Mutations in a minibinder against bacterial dihydrofolate reductase

A loop lysine stands out at this site on bacterial dihydrofolate reductase: in the starting model, an 87-residue minibinder meets it with aliphatic, aromatic and acidic side chains at once. All structures and binding effects described here are computed, and experiments might show something different.

Target sequence: MSARLPRLVLVVAVAANGVIGREGGLPWRLSADLRRFKQITLGKPVVMGRKTWESIGKPLPGRHNIVVTRRRDFHLDDAAVSVVHDLDGALAAAGEVAEVMIIGGAEIYALALPRAQLVELTRVHAEVAGDTRLPEFSTAEWQEIARTEHPADERNDHPMSFVTLQRR

Starting binder: GETIEQVARRAKRLARRMHRKYGLPEEFVRFLREIVSGESDDGVDEVLFEFVPLKSEAKAQGDRELLRDARQLEALFFKYMDLKAAQ

The two are predicted to dock like this:
């Protein structure tokens, strides 16, 4: 009996200038994006790199947290978190699930992108300072299948678009 | 060591002081208080993710007091979560 491979879904917010992070953190406060992130990831495995894990610092509740690092001496004393060393290790740790959610950072997005079938993309409509970037998603490879707009307000630093991209 | 009640009181006290001094986001202060008071778990993501821009902004501005306080509040919140999970 062969296991079915889960669908890999990238979950990522990208500024107008391609920035996704600044000094191991997010360069914005976007309450609406965080609510969307919770909605689309809750109950599913979330896969992240070591730097993203260190930025968050505790397991995200209600989700199997999987940390990918090439460091063999990296260990976590937390039963809610799996530590693995590559993407195949993350998929094995996730088990037989329909979807695995890739939540960053840039190295993990790059690792997962060739195999991803869906991107839950937040386009942040501002240019922000940052040291971590993501290349644009090619329209030759990705089709926009859903879009919702959200204005800036007292809880959201910038206007944004919630976009779902499906691999063509 | 510290009890979960002592950690909760310290976290709430520090959050109130930081809010007065620096003007923290209202939602962050509310969620943190509700979580450490045992009233709700709904805002954990919001609290965890707010420590990120709070520390990043403090570093960018060279505000060493804010950075120290943010790290202390984060540590208290993490300790609360650890103690809660051990119950």
């Amino acid at each position: 009996m062969s296991a079915r491979l889960p669908r890999l879904v990238l979950v990522v917010a990208v500024a107008a200038n391609g920035v996704i992070g600044r000094e191991g953190g997010l360069p914005w406060r976007l309450s609406a994006d965080l609510r969307r992130f919770k909605q689309i990831t809750l109950g599913k495995p979330v896969v992240m790199g070591r730097k993203t894990w260190e930025s968050i610092g505790k397991p995200l509740p209600g989700r199997h947290n999987i940390v990918v690092t090439r460091r063999r001496d990296f260990h976590l004393d937390d039963a809610a978190v799996s530590v693995v060393h590559d993407l195949d290790g993350a998929l094995a740790a996730a088990g037989e699930v329909a979807e695995v959610m890739i939540i960053g950072g840039a190295e993990i997005y790059a690792l997962a992108l060739p195999r991803a079938q869906l991107v839950e993309l937040t386009r942040v409509h501002a240019e922000v300072a940052g040291d971590t970037r993501l290349p644009e998603f090619s329209t030759a490879e990705w089709q926009e299948i859903a879009r919702t707009e959200h204005p800036a307000d007292e809880r959201n630093d910038h206007p944004m678009s919630f976009v779902t991209l499906q691999r063509r | 060591g510290e009890t979960i009640e002592q950690v909760a009181r310290r976290a709430k006290r520090l959050a109130r002081r930081m809010h007065r001094k620096y003007g923290l986001p209202e939602e962050f202060v509310r969620f943190l208080r509700e979580i450490v008071s045992g009233e709700s778990d709904d805002g954990v993501d919001e609290v965890l993710f707010e420590f990120v821009p709070l520390k990043s902004e403090a570093k960018a501005q060279g505000d060493r007091e804010l950075l120290r306080d943010a790290r202390q509040l984060e540590a208290l919140f993490f300790k609360y979560m650890d103690l809660k999970a051990a119950q």

The binder's helix 3 runs across a hydrophobic patch of the target (L34, F37, I56, L60) bordered by basic residues (R29, K38, R63), while helix 4 lies against that lysine, K58. Each candidate is made from and compared with the reference, the best design so far.

(1) L48M is predicted to weaken binding. In helix 3, L48 rests against the target's I56 and K58; methionine keeps K58 but trades I56 for L60 and P61. The binder's M81 also leaves K58, and its D42 loses a backbone hydrogen bond to target K38. Leucine's compact branch probably fits this spot better than a longer, flexible chain.

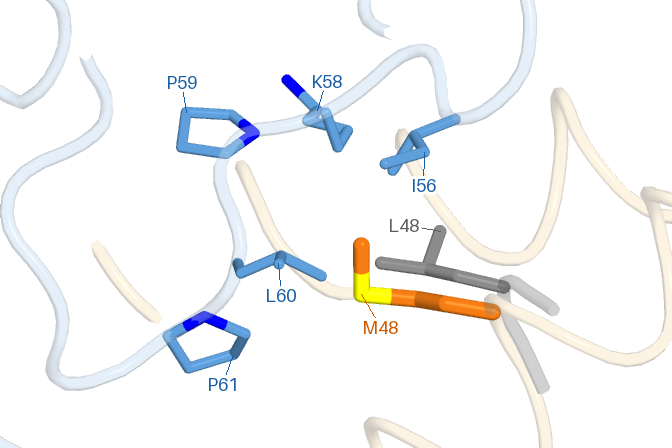
L48M near the target's I56, K58, L60 and P61, with the old side chain gray, the new one orange and target residues blue. In every panel, a dashed line is a polar contact in that particular model; the text counts only contacts that most of the models share.

(2) With V52I, predicted binding strengthens. Valine at this helix 3 position touches only the target's G25, whereas isoleucine also reaches S55. The added carbon plausibly fills space at the interface while preserving the branched shape. This candidate becomes the reference.

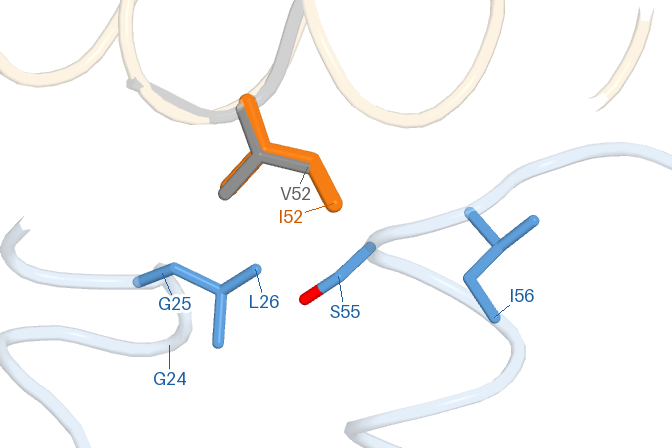
V52I with the target's G25, L26, S55 and I56.

(3) L48N weakens predicted binding. Asparagine stays against the target's I56 and hydrogen-bonds to the G57 backbone, but gives up K58. The pose shifts, and the binder's F49 loses target F37 and I56 while picking up L30. The new hydrogen bond apparently does not repay the loss of leucine's nonpolar fit.

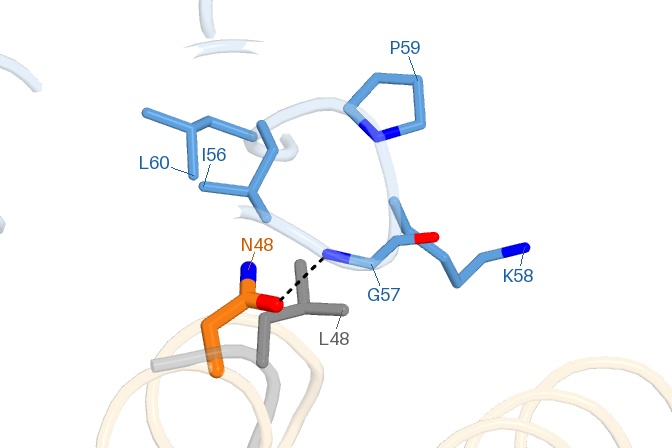
L48N beside the target's I56, G57 and K58.

(4) D45S is predicted to weaken binding sharply. Aspartate in helix 3 lies against the target's K38 and forms a salt bridge with R63. Serine retains only a hydrogen bond to R63, and the neighboring binder residue E46 loses target L34. A neutral hydroxyl seems a poor substitute for a carboxylate between two basic residues.

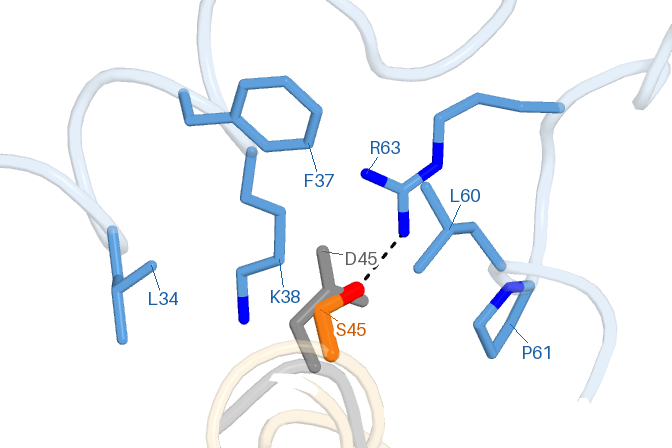
D45S with the target's L34, K38 and R63.

(5) For D45E, the model gives weaker binding, though the loss is smaller than with serine. Glutamate preserves the target R63 salt bridge and K38 contact, and adds L34 and L60. These gains do not account for the result; the longer chain may be strained or may crowd its charge against hydrophobic residues. Together, the two substitutions suggest that both charge and length matter.

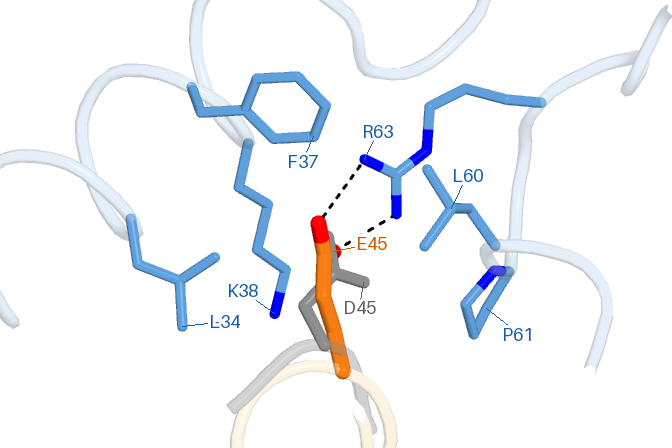
D45E among the target's L34, K38, L60 and R63.

(6) L54K is expected to weaken binding. Leucine in helix 3 only grazes the target's R29, and lysine makes no lasting contact. The adjacent binder residue P53 also loses its hold on R29. Adding a positive charge near that arginine may be unfavorable.

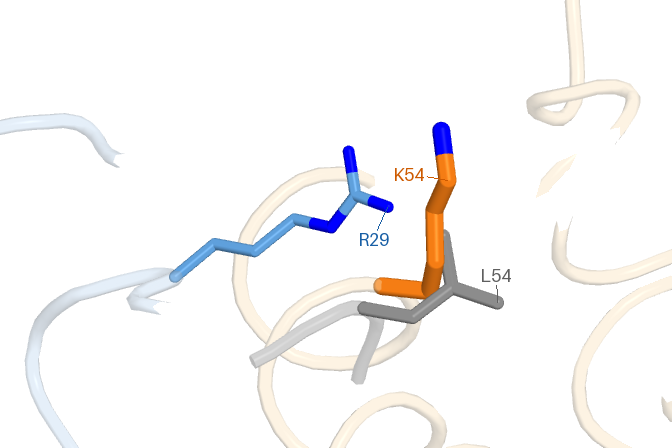
L54K and the target's R29.

(7) V44I leaves predicted binding essentially unchanged. Both side chains, early in helix 3, sit against the target's P61, and the extra carbon finds no new partner. The reference keeps valine.

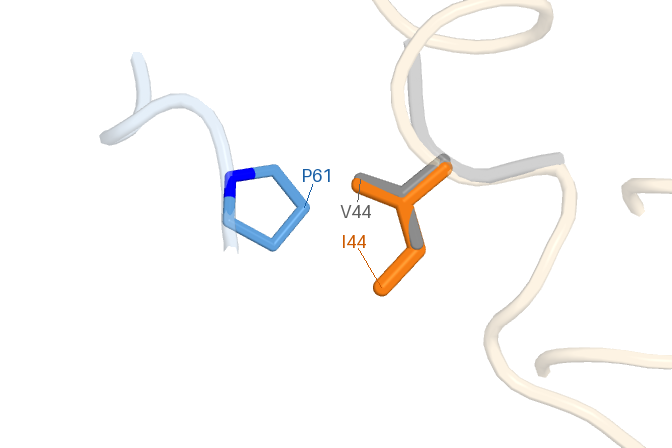
V44I next to the target's P61.

(8) Y80F likewise has no clear effect on predicted binding. Neither ring at this helix 4 position engages the target consistently, so removing the hydroxyl probably costs the interface nothing. Tyrosine stays.

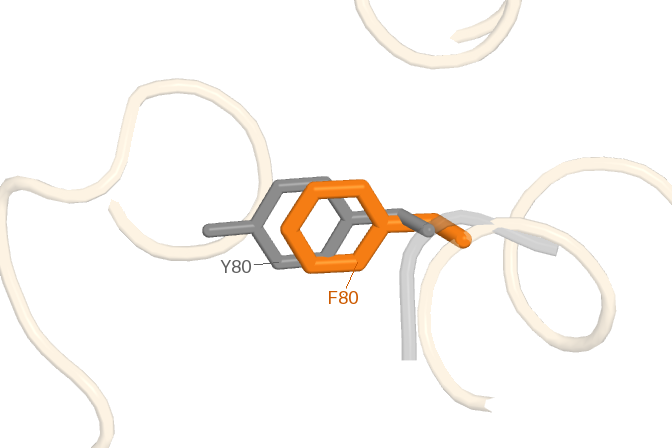
Y80F, with no target residue near enough to be drawn.

(9) Binding is predicted to weaken with V44M. Methionine still touches the target's P61, but contacts change elsewhere: despite some gains, the binder's F49 loses target I56, F78 loses G57, and E57 loses its salt bridge to R29. Since isoleucine is tolerated here, the longer, unbranched chain may be unsettling the way the binder sits.

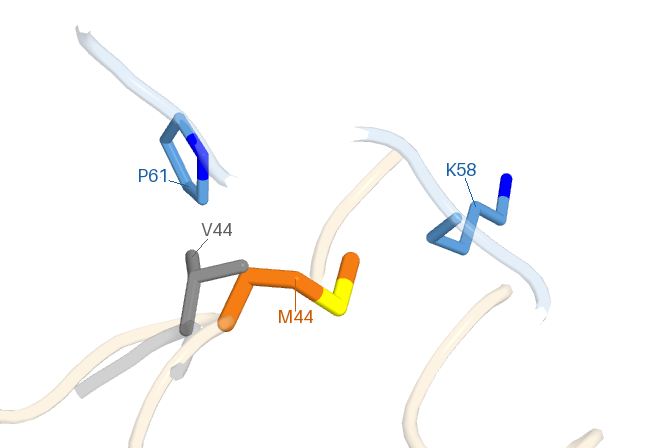
V44M with the target's K58 and P61.

(10) D82Y brings a large drop in predicted binding. Aspartate in helix 4 pairs with the target's K58 through a salt bridge, while tyrosine finds no stable partner. No other contact changes, which points to the lost charge pair as the cause.

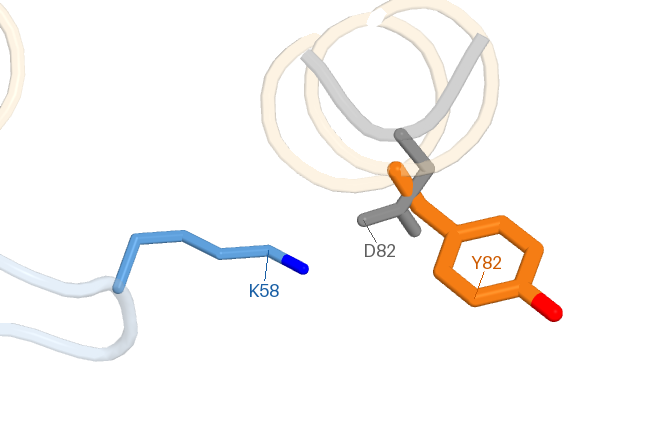
D82Y and the target's K58.

(11) F49A is predicted to weaken binding. From helix 3, phenylalanine spans the target's L34, F37, I56 and L60; alanine reaches only L34. The binder's L48 and I52 also lose target I56 and S55, respectively. New contacts with target P27 apparently cannot offset leaving the hydrophobic patch unfilled.

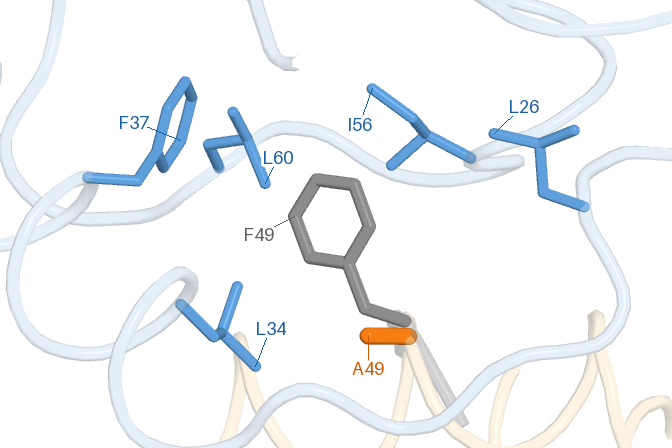
F49A facing the target's L26, L34, F37, I56 and L60.

(12) Predicted binding stays about level with F31N. Neither residue at this helix 2 position holds a contact with the target, which may explain why so large a chemical change matters so little. The mutation is not carried forward.

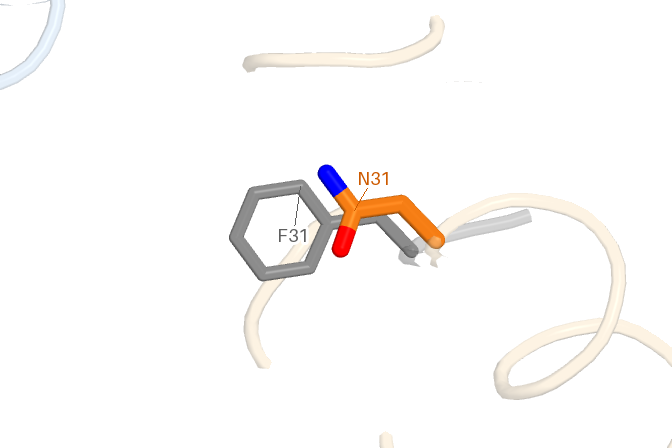
F31N, with no target residue within drawing range.

(13) F78L markedly weakens predicted binding. The helix 4 phenylalanine covers the target's G57 and K58, whereas leucine touches only K58. Glycine leaves the loop backbone exposed, and a flat ring is probably better suited to lie against it.

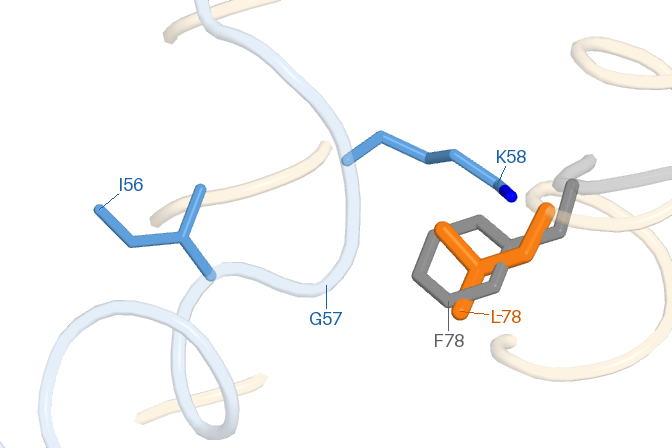
F78L with the target's I56, G57 and K58.

(14) F78I is also predicted to weaken binding, though less severely. Isoleucine similarly keeps the target's K58 and loses G57, and the binder's M81 leaves K58. Elsewhere, binder E27 replaces E57 as the salt-bridge partner of target R29, and binder R30 pairs with target E154. These new pairs may soften the loss, but neither aliphatic side chain matches the ring.

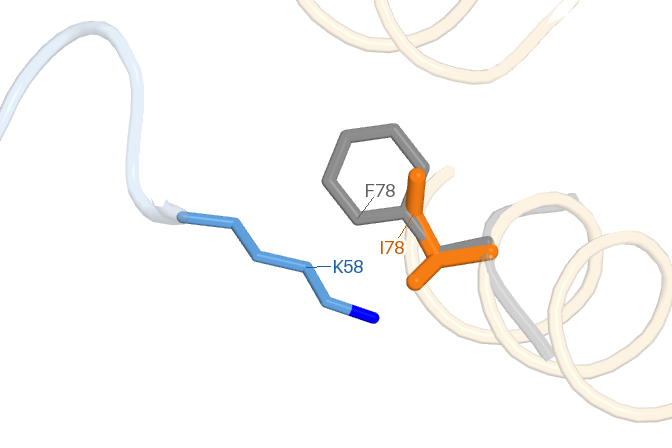
F78I near the target's K58, with the old binder superimposed on the new pose.

(15) P53F is predicted to strengthen binding. Proline in helix 3 contacts only the target's R29; phenylalanine extends across P27, W28 and R29, and binder S56 gains a hydrogen bond to the target's R22 backbone. The binder's F49 gives up target I56 and L60, and E57 its bridge to R29, while I52 now reaches I56. Broader coverage of the loop probably outweighs these losses, and removing a proline may also steady the helix. This candidate becomes the reference.

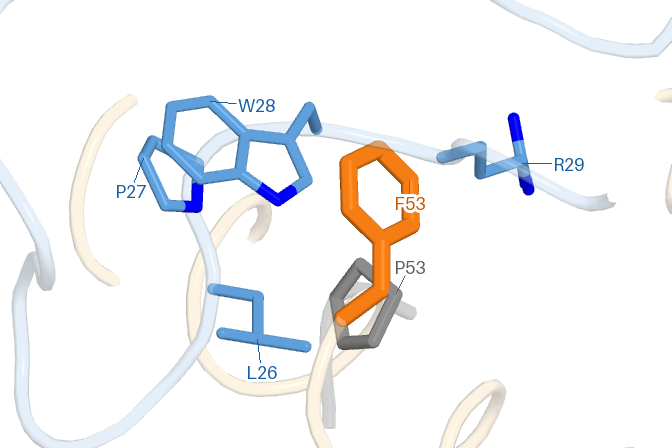
P53F against the target's P27, W28 and R29.

The best design overall is V52I/P53F. It is predicted to bind much more strongly than the starting binder, and its interface is modelled with confidence.

Final binder: GETIEQVARRAKRLARRMHRKYGLPEEFVRFLREIVSGESDDGVDEVLFEFIFLKSEAKAQGDRELLRDARQLEALFFKYMDLKAAQ

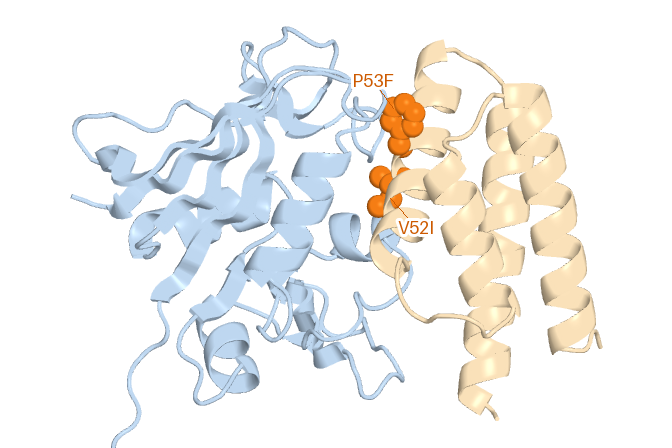
The final complex, with the target pale blue, the binder pale orange and the side chains that differ from the start as orange spheres.

The predictions favor a binder that combines well-fitted hydrophobic side chains with acids opposite the target's basic residues. Along helix 3, they favor leucine at 48 against target I56 and K58, phenylalanine at 49 on L26, L34 and F37, isoleucine at 52 across G25, S55 and I56, and phenylalanine at 53 over P27 to R29. Valine or isoleucine suffices at 44, beside target P61. From helix 4, an aromatic ring at 78 is preferred over target G57 and K58.

Among the binder's acids, the models favor aspartate at 45 for target R63 and at 82 for K58. Its E46, E50 and E57 pair with target K38, R29 and R22 in the final model, although their contributions are untested. Binder positions 31 and 80 tolerate the substitutions tried. The predictions argue against neutralizing either aspartate, lengthening D45, shrinking F49 or F78, placing methionine at 44 or 48, making position 48 polar, and adding lysine at 54 near the target's R29.